# Changing a nanobody against SdhE

The target is the bacterial FAD assembly factor SdhE, which helps attach the flavin cofactor to succinate dehydrogenase.

Target sequence: MESLSTFKKRLLYQSQHRGMREMDFLLGAFGERIQRMPRSELKEFEFLLSFSDQTLYSLFFDEGPLPEGVSKSLVKEVLTFKKM

The site is a largely helical face. Target Phe25, Phe61, Leu79 and Phe81 offer nonpolar surface, with Arg21 and Glu22 on one flank and a loop carrying Glu63 on another. The binder is a 125-residue nanobody that meets this face with its three CDR loops and part of its framework.

Starting nanobody: EVQLLESGGGLVQPGGSLRLSCAASGRTDGIYVMGWFRQAPGKGREFVATIRLSDGSTYYGDSVKGRFTISRDNSKNTAYLQMNSLRAEDTAVYYCAALKLRPSVTLGVRVSIYWGQGTQVTVSS

Modelled complex:
């Protein structure tokens, strides 16, 4: 079982190193929130990050569809940068 | 339409400081995050820093953490990047960026991103 601290570091690294600047900007700005997330929310975020840059770009910027299994509330939190 | 006006770039010696400004104008309602990227010769854009305008929460790229500070003045729709302890590796064109919330029929919200034209920072030995 991955420690909570290691899990957060891995997800932060993955969110910052997608290679698409729009994703790195949006997800980098969300990075402070990652530090405060419980494991259950981190698992939801991990699933979100598993989708391609093309899919996420469409979802975030181009009215693309919400992929099956992705939490609508989590996506809205990412887009609005909600505090915990 | 949002327009981002960057200023404050220039030539500075290693160890020196510069302060960049990015003022948003036009249809600025809904802007909620501002930040900076940079692009050095022969490299892609590198994330530098972001600030959430509602509460001032900040996040920094690893290469600048501890040396750069991002701040904002919400009354002027302006973000600032204080760059201290500058190194030759910090030489780049610095681009301001802003995120704006927009209505969406799919999720209730969506995001537009806007980029500045860039300002040159040169750290010369």
């Amino acid at each position: 079982m991955e420690s909570l601290s290691t899990f957060k570091k891995r997800l932060l690294y993955q969110s910052q190193h997608r290679g698409m600047r729009e994703m790195d900007f949006l997800l980098g700005a969300f990075g402070e929130r990652i530090q405060r997330m419980p494991r259950s929310e981190l698992k939801e975020f991990e699933f979100l990050l598993s989708f391609s840059d093309q899919t996420l770009y469409s979802l975030f910027f181009d009215e693309g569809p919400l992929p099956e299994g992705v939490s609508k509330s989590l996506v809205k939190e990412v887009l609005t940068f909600k505090k915990m | 339409e949002v327009q981002l006006l960057e200023s404050g770039g220039g030539l500075v010696q290693p160890g020196g400081s510069l302060r960049l400004s990015c003022a948003a104008s036009g249809r600025t309602d809904g802007i909620y995050v501002m930040g900076w990227f940079r692009q050095a010769p022969g490299k892609g854009r590198e994330f530098v820093a972001t600030i959430r305008l509602s509460d001032g929460s900040t996040y920094y790229g690893d290469s600048v953490k501890g040396r750069f500070t991002i701040s904002r003045d919400n009354s002027k729709n302006t973000a600032y990047l204080q760059m201290n302890s500058l190194r030759a590796e910090d030489t780049a064109v610095y681009y301001c960026a802003a995120l704006k919330l927009r209505p969406s029929v799919t999720l209730g919200v969506r995001v537009s991103i806007y980029w500045g034209q860039g300002t040159q920072v040169t750290v010369s030995s």

Numbering runs sequentially along each chain and follows no antibody scheme. All structures and binding outcomes here are computed, and none is measured. Each round changes the baseline, the best design so far, and is compared with it.

## Round 1: G35Y

Binder Gly35, in CDR1, only grazes target Phe25. With tyrosine there, predicted binding is far weaker. No reliable pose emerges, probably because a large ring cannot fit where there was no side chain.

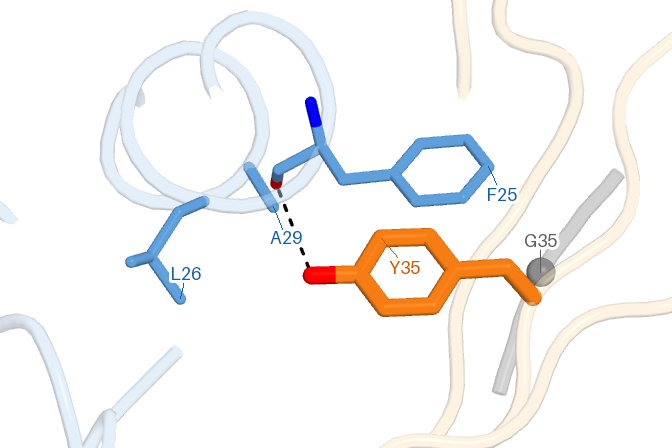
G35Y beside target Phe25, Leu26 and Ala29, with the old side chain gray, the new one orange and target residues blue. Dashes in these pictures mark polar contacts in a single prediction; the discussion ignores those that don't recur across predictions.

## Round 2: R52Y, L99P, L101V

In CDR2, Arg52 hydrogen-bonds to the target's Phe81 backbone and lies against its Lys83. In CDR3, Leu99 touches target Phe25 and Phe81, and Leu101 touches target Thr80.

The combination ranks worse. Tyr52 and Pro99 keep their predecessors' partners, but Val101 has no stable contact, and binder Phe47 leaves target Phe25. The cost cannot be assigned to one change.

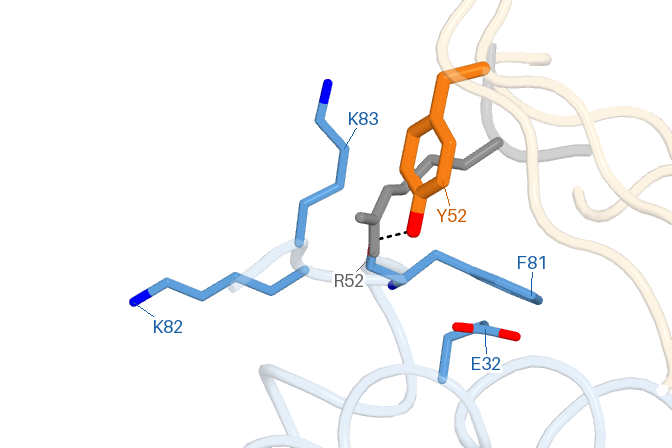
R52Y with target Glu32, Phe81, Lys82 and Lys83.

## Round 3: I113V

Ile113 of CDR3 rests on target Glu22, Phe25 and Phe61. Shortening it to valine is expected to enhance affinity, and the change enters the baseline.

Val113 keeps the target's Glu22 and Phe61, while binder Trp115 now reaches Phe25 and binder Phe47 gains target Gly28. Removing one carbon may let the neighboring framework settle more closely.

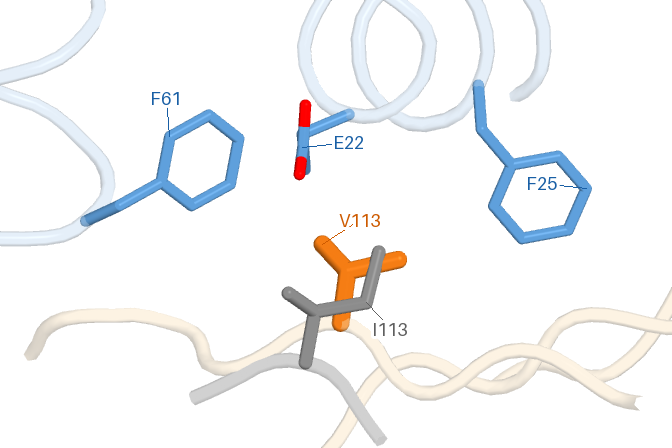
I113V with target Glu22, Phe25 and Phe61.

## Round 4: L99M, S104F, R110W

Leu99 contacts target Phe25 and Phe81. Further along CDR3, Ser104 hydrogen-bonds to target Glu63, and Arg110 forms a salt bridge with it.

The calculation strongly disfavors the set. Met99 trades the target's Phe81 for Leu26, Phe104 finds no lasting partner, and Trp110 lies along target residues 61 to 63. Backbone bonds from binder Val105 and Thr106 to target Glu63 also disappear, so stripping this carboxylate of polar partners may be the problem.

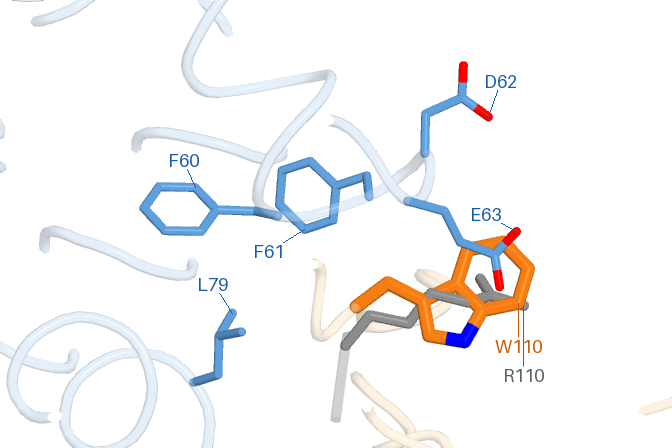
R110W with target Phe60, Phe61, Asp62, Glu63 and Leu79.

## Round 5: Y32F, G35N, R110F

Tyr32 of CDR1 hydrogen-bonds to the target's Leu79 backbone and covers its residues 79 to 81. Gly35 skims target Phe25, and Arg110 pairs with target Glu63.

The predicted effect is strongly negative, with no dependable pose. As in round 1, position 35 gains a side chain, making it a suspect, though it is not isolated here.

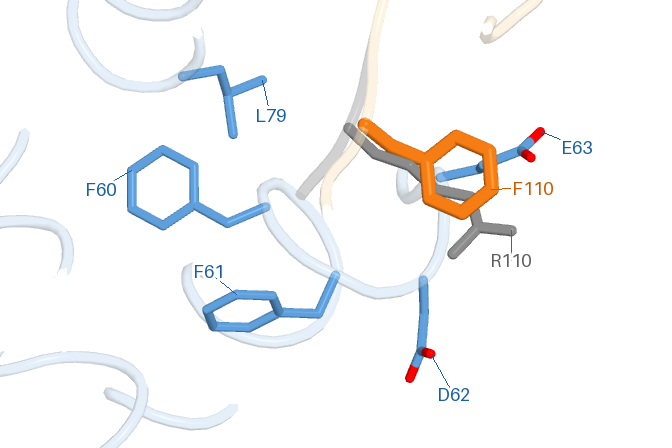
R110F with target Phe60, Phe61, Asp62, Glu63 and Leu79.

## Round 6: V33A

Val33 in CDR1 sits against target Phe81. The alanine variant ranks worse. Ala33 hardly reaches the target's Phe25 or Phe81, and binder Phe47 loses target Gln16, Gly28 and Ala29. Valine's branches probably fill space beside the aromatic rings that a methyl leaves empty.

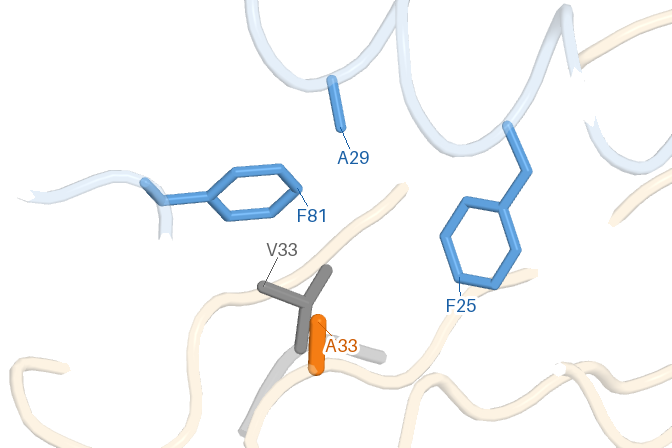
V33A with target Phe25, Ala29 and Phe81.

## Round 7: M34E, R52G, S104L

Met34 of CDR1 has only marginal contact with target Phe25. Arg52 bonds to the target's Phe81 backbone, and Ser104 to its Glu63.

Together the changes are expected to reduce affinity sharply, and the complex has no trustworthy pose. Position 34 usually points into a nanobody's core, where a charge could upset the fold, but the other changes may contribute.

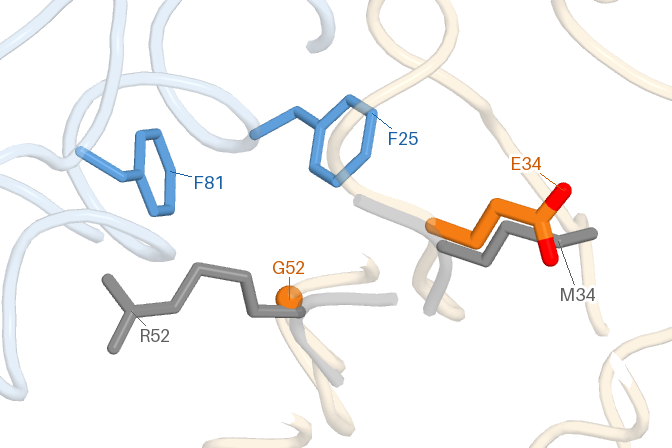
R52G and M34E with target Phe25 and Phe81.

## Round 8: R52N

Arg52 donates a hydrogen bond to the backbone of target Phe81. With asparagine alone, predicted binding is stronger, and Asn52 is carried forward.

The shorter residue loses that bond and just brushes the target's Phe81, while binder Arg110 gains a bond to the target's Phe61 backbone. The contacts do not clearly explain the gain. Removing a positive charge near target Lys82 and Lys83 might help.

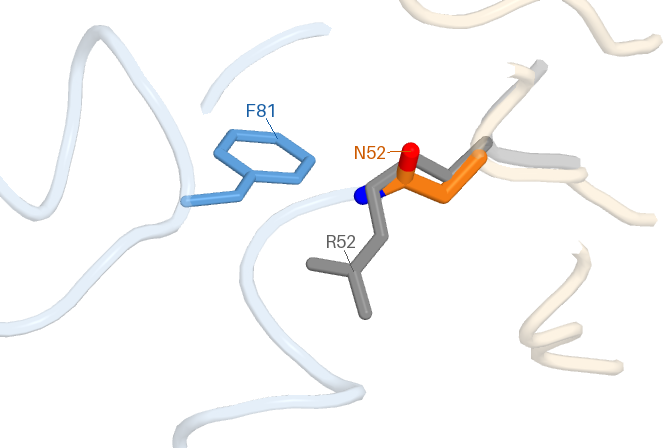
R52N with target Phe81.

## Round 9: Y32F, L99P, T106S

Tyr32 bonds to target Leu79, and Leu99 touches target Phe25, Leu26 and Phe81. Thr106 in CDR3 hydrogen-bonds to target Glu63.

This design ranks far worse. Phe32 lets go of the target's Leu79, Pro99 of its Leu26, and Ser106 barely reaches its Glu63. Framework Arg45 also loses its bonds to target Gly19 and Asp24. Such scattered losses suggest a shifted fit, with no single cause established.

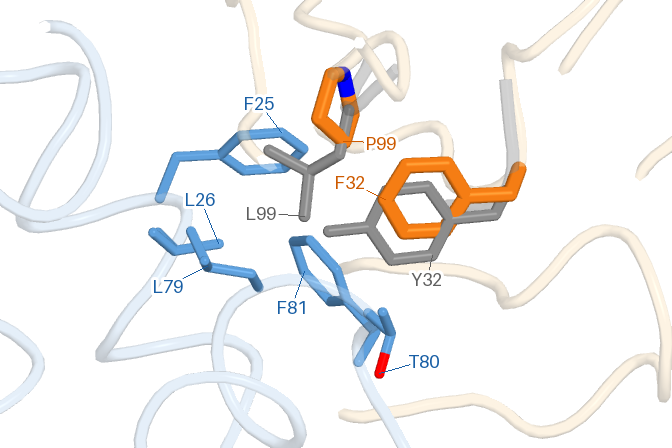
Y32F and L99P with target Phe25, Leu26, Leu79, Thr80 and Phe81.

## Round 10: L101P

Leu101 leans on target Thr80. Proline here is strongly disfavored by the calculation.

Pro101 makes no consistent contact. Binder Arg102 gains a salt bridge to target Glu63, but binder Leu99 loses target Phe81 and binder Arg45 loses its bridge to target Asp24. Proline restricts the backbone and lacks an amide hydrogen, so it may distort CDR3.

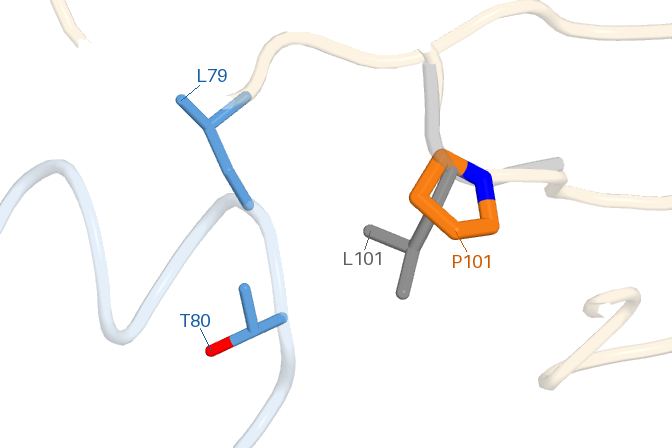
L101P with target Leu79 and Thr80.

## Round 11: V111M

Val111 of CDR3 makes a backbone-to-backbone hydrogen bond with target Phe60 and nestles against target Phe61 and Leu79. Methionine makes predicted binding much weaker.

Met111 keeps these contacts and adds packing on the target's Leu26 and Phe60, yet binder Arg45, Phe47 and Leu101 each lose a partner. The longer chain may overfill the space and push other parts of the interface apart.

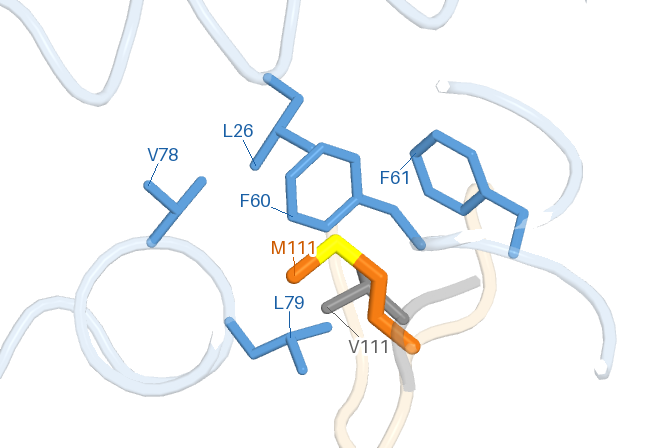
V111M with target Leu26, Phe60, Phe61, Val78 and Leu79.

## Round 12: Y32V, N52K, V113I

Tyr32 covers target residues 79 to 81, Asn52 lightly touches target Phe81, and Val113 meets target Glu22 and Phe61.

The predicted effect is large and negative. Val32 gives up nearly all the ring's contacts, Lys52 restores the bond to the target's Phe81 backbone, and Ile113 regains its Phe25. Undoing round 3, returning a charge to position 52 and removing the ring could each contribute.

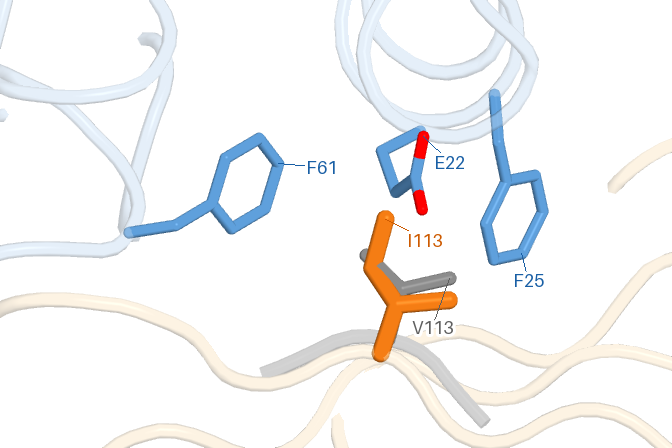
V113I with target Glu22, Phe25 and Phe61.

## Round 13: V111A

Val111 bonds through its backbone to target Phe60, and its side chain touches target Phe61 and Leu79. Alanine is expected to reduce affinity.

Ala111 retains the bond and the target's Phe61 but no longer reaches its Leu79. Taken with round 11, this suggests a space sized for valine.

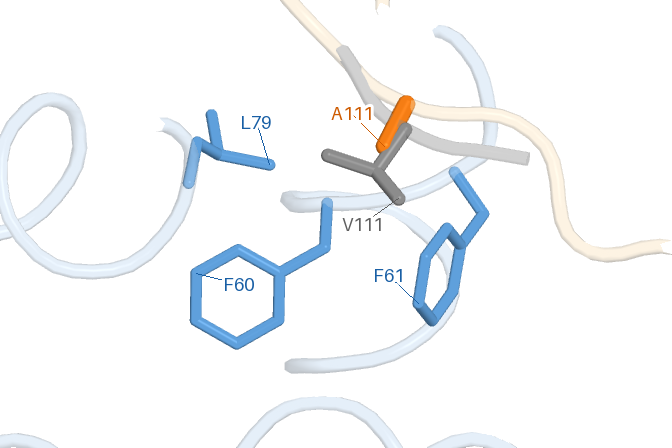
V111A with target Phe60, Phe61 and Leu79.

## Round 14: Y32F, L101S, V105T

Tyr32 bonds to the target's Leu79 backbone, Leu101 touches its Thr80, and the backbone of Val105 bonds to its Glu63. The trio ranks better, and all three changes join the baseline.

Phe32 keeps the target's Thr80 and Phe81, Ser101 has no regular partner, and Thr105 only grazes target Glu63. Binder Arg102 now engages the target's Phe61 backbone and Glu63, and binder Arg110 bonds to its Leu59 backbone. CDR3 may sit more favorably, although no change can be credited alone. Since serine also gives up target Thr80, round 10 more likely reflects proline's backbone constraints than that lost contact.

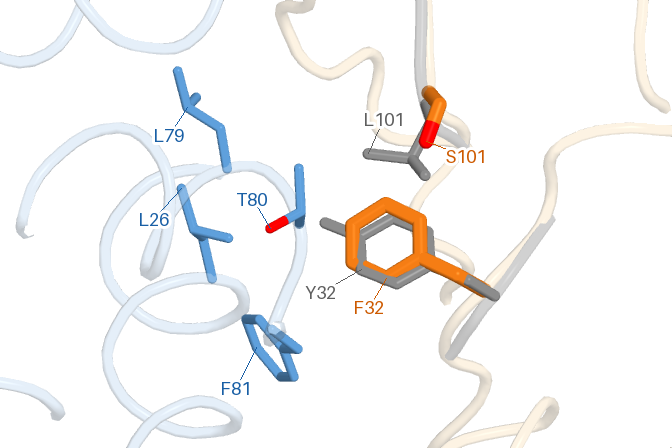
Y32F and L101S with target Leu26, Leu79, Thr80 and Phe81.

## Round 15: R110F

Arg110 now bonds to the backbones of target Leu59, Asp62 and Gly64 and forms a salt bridge with target Glu63. With phenylalanine, predicted binding is essentially unchanged, so the baseline keeps arginine.

Phe110 lies against the target's Phe61 and Glu63, and binder Arg102 loses its bonds to both. Ring packing may offset the lost polar contacts. The result also points away from R110F as the sole cause in round 5.

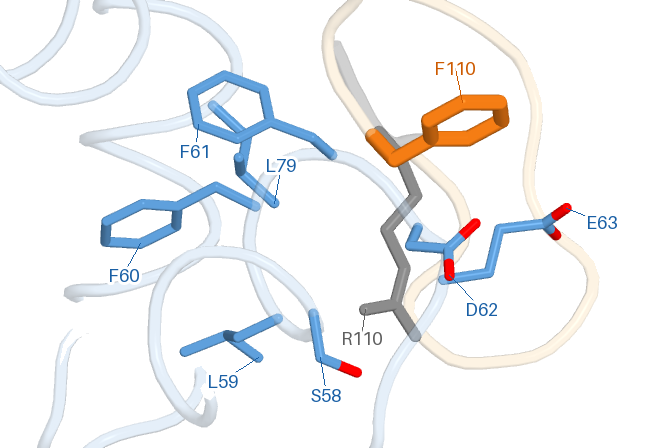
R110F with target residues Ser58 through Glu63 and Leu79.

## Round 16: R102P

Arg102 in CDR3 bonds to the target's Phe61 backbone and pairs with its Glu63. The calculation disfavors proline here.

Pro102 has no steady partner, binder Ser104 loses target Glu63, and binder Leu107 loses target Lys72 and Lys76. Arg102's bonds vanished in round 15 without a net cost, so an altered loop shape may be the larger factor.

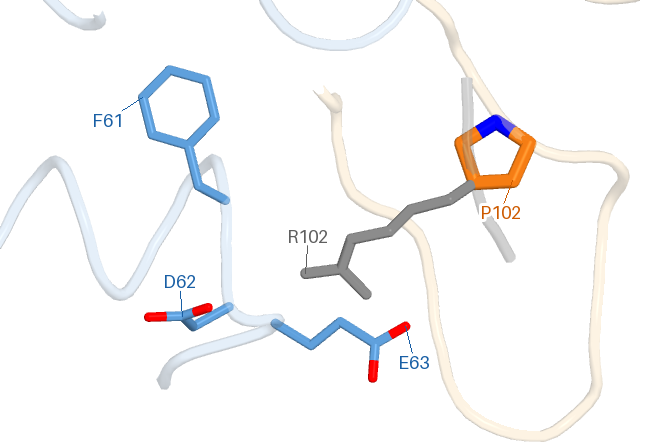
R102P with target Phe61, Asp62 and Glu63.

## Round 17: Y59H, A98L, S104E

Tyr59 of CDR2 spans target Leu12, Gly31, Glu32 and Gln35. Ala98 in CDR3 is at the edge of target Phe25, and Ser104 bonds to target Glu63.

The variant ranks much worse. His59 keeps only the target's Gly31 and Glu32, Leu98 adds no real contact, and Glu104 puts a negative charge beside target Glu63. Repulsion and reduced packing are both plausible causes.

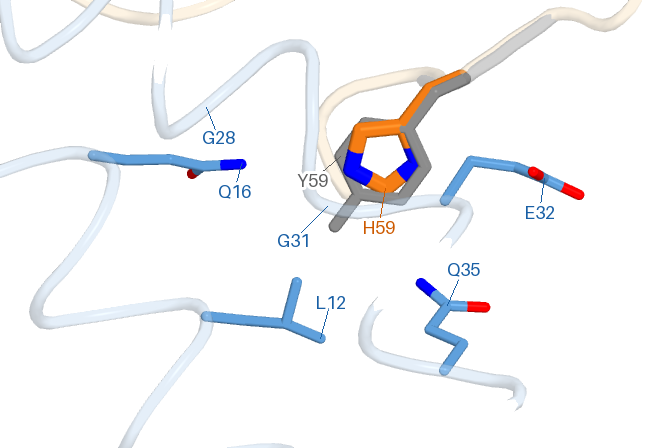
Y59H with target Leu12, Gln16, Gly28, Gly31, Glu32 and Gln35.

## Round 18: P103G, L107V, R110N

In CDR3, Pro103 skims target Glu63, and Leu107 touches target Lys72 and bonds through its backbone to target Lys76. Arg110 grips the target's Glu63 loop.

Predicted binding is far weaker. Gly103 drifts out of contact, Val107 moves to target Val75, and Asn110 bonds to the target's Phe61 backbone but cannot form a salt bridge. A more flexible loop with fewer anchors may be responsible.

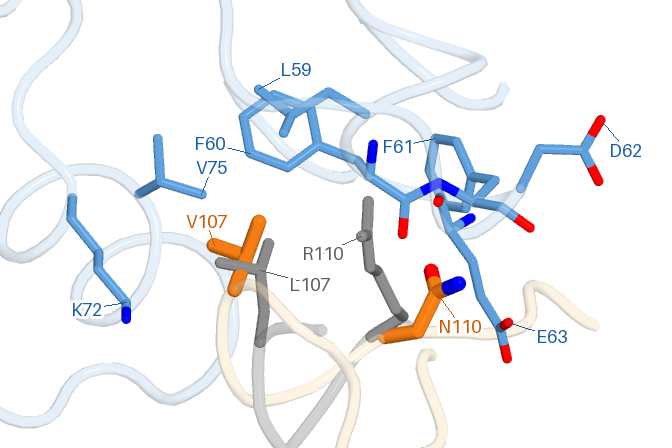
R110N and L107V with target residues Leu59 through Glu63, Lys72 and Val75.

## Round 19: T58S, L99I, R110P

Thr58 of CDR2 scarcely touches target Glu32. Leu99 meets target Phe25, Leu26 and Phe81, and Arg110 bonds along the target's Glu63 loop.

The predicted effect is negative. Ser58 remains peripheral, Ile99 loses the target's Phe81, and Pro110 touches its Phe61 and Glu63 without hydrogen bonds. Either CDR3 change could account for the decline.

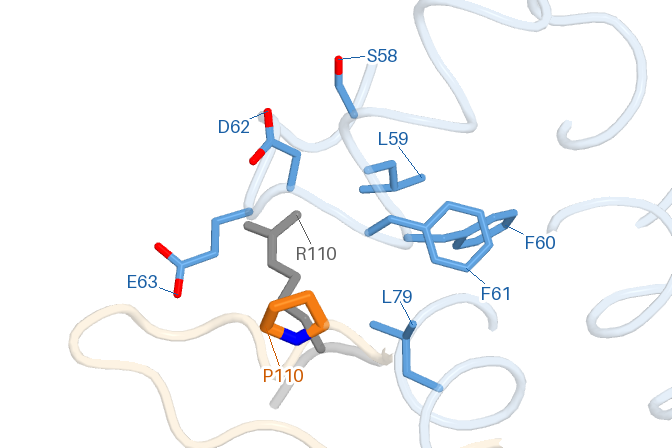
R110P with target residues Ser58 through Glu63 and Leu79.

## The final design

The best design is the round 14 baseline, carrying Y32F, R52N, L101S, V105T and I113V. It ranks far better than the start, and its interface is predicted with confidence.

Final nanobody: EVQLLESGGGLVQPGGSLRLSCAASGRTDGIFVMGWFRQAPGKGREFVATINLSDGSTYYGDSVKGRFTISRDNSKNTAYLQMNSLRAEDTAVYYCAALKSRPSTTLGVRVSVYWGQGTQVTVSS

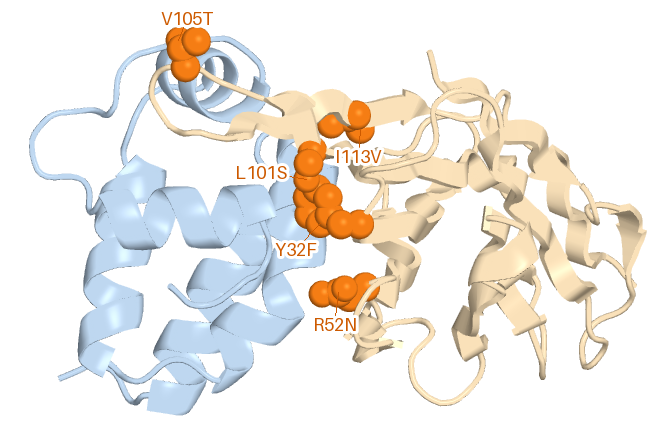
The whole final complex, with the target pale blue, the binder pale orange and side chains that differ from the start as orange spheres.

## What this target wants

The predictions favor closely fitted nonpolar side chains around target Phe25, Phe61, Leu79 and Phe81. On the binder, that means valine at 33, 111 and 113, with the backbone of 111 bonded to target Phe60. Leu99 and a ring at 32 also serve this surface, though neither is tested alone. Binder Arg45, Phe47, Tyr59 and Trp115 extend the interface across the target's first helices and the loop between them.

At the target's Glu63 loop, the favored design presents hydrogen-bond donors and positive charge through Arg102, Ser104 and Arg110, although phenylalanine does about as well at 110. Near the target's Phe81, neutral asparagine at binder position 52 is preferred to arginine.

The calculations argue against bulk at binder position 35, a longer or shorter side chain at 111, alanine at 33, and proline at 101 or 102. Evidence from combined changes also cautions against acids at 34 and 104. Added contacts alone are a poor guide, since all three favored steps give up a direct contact while the fit changes elsewhere.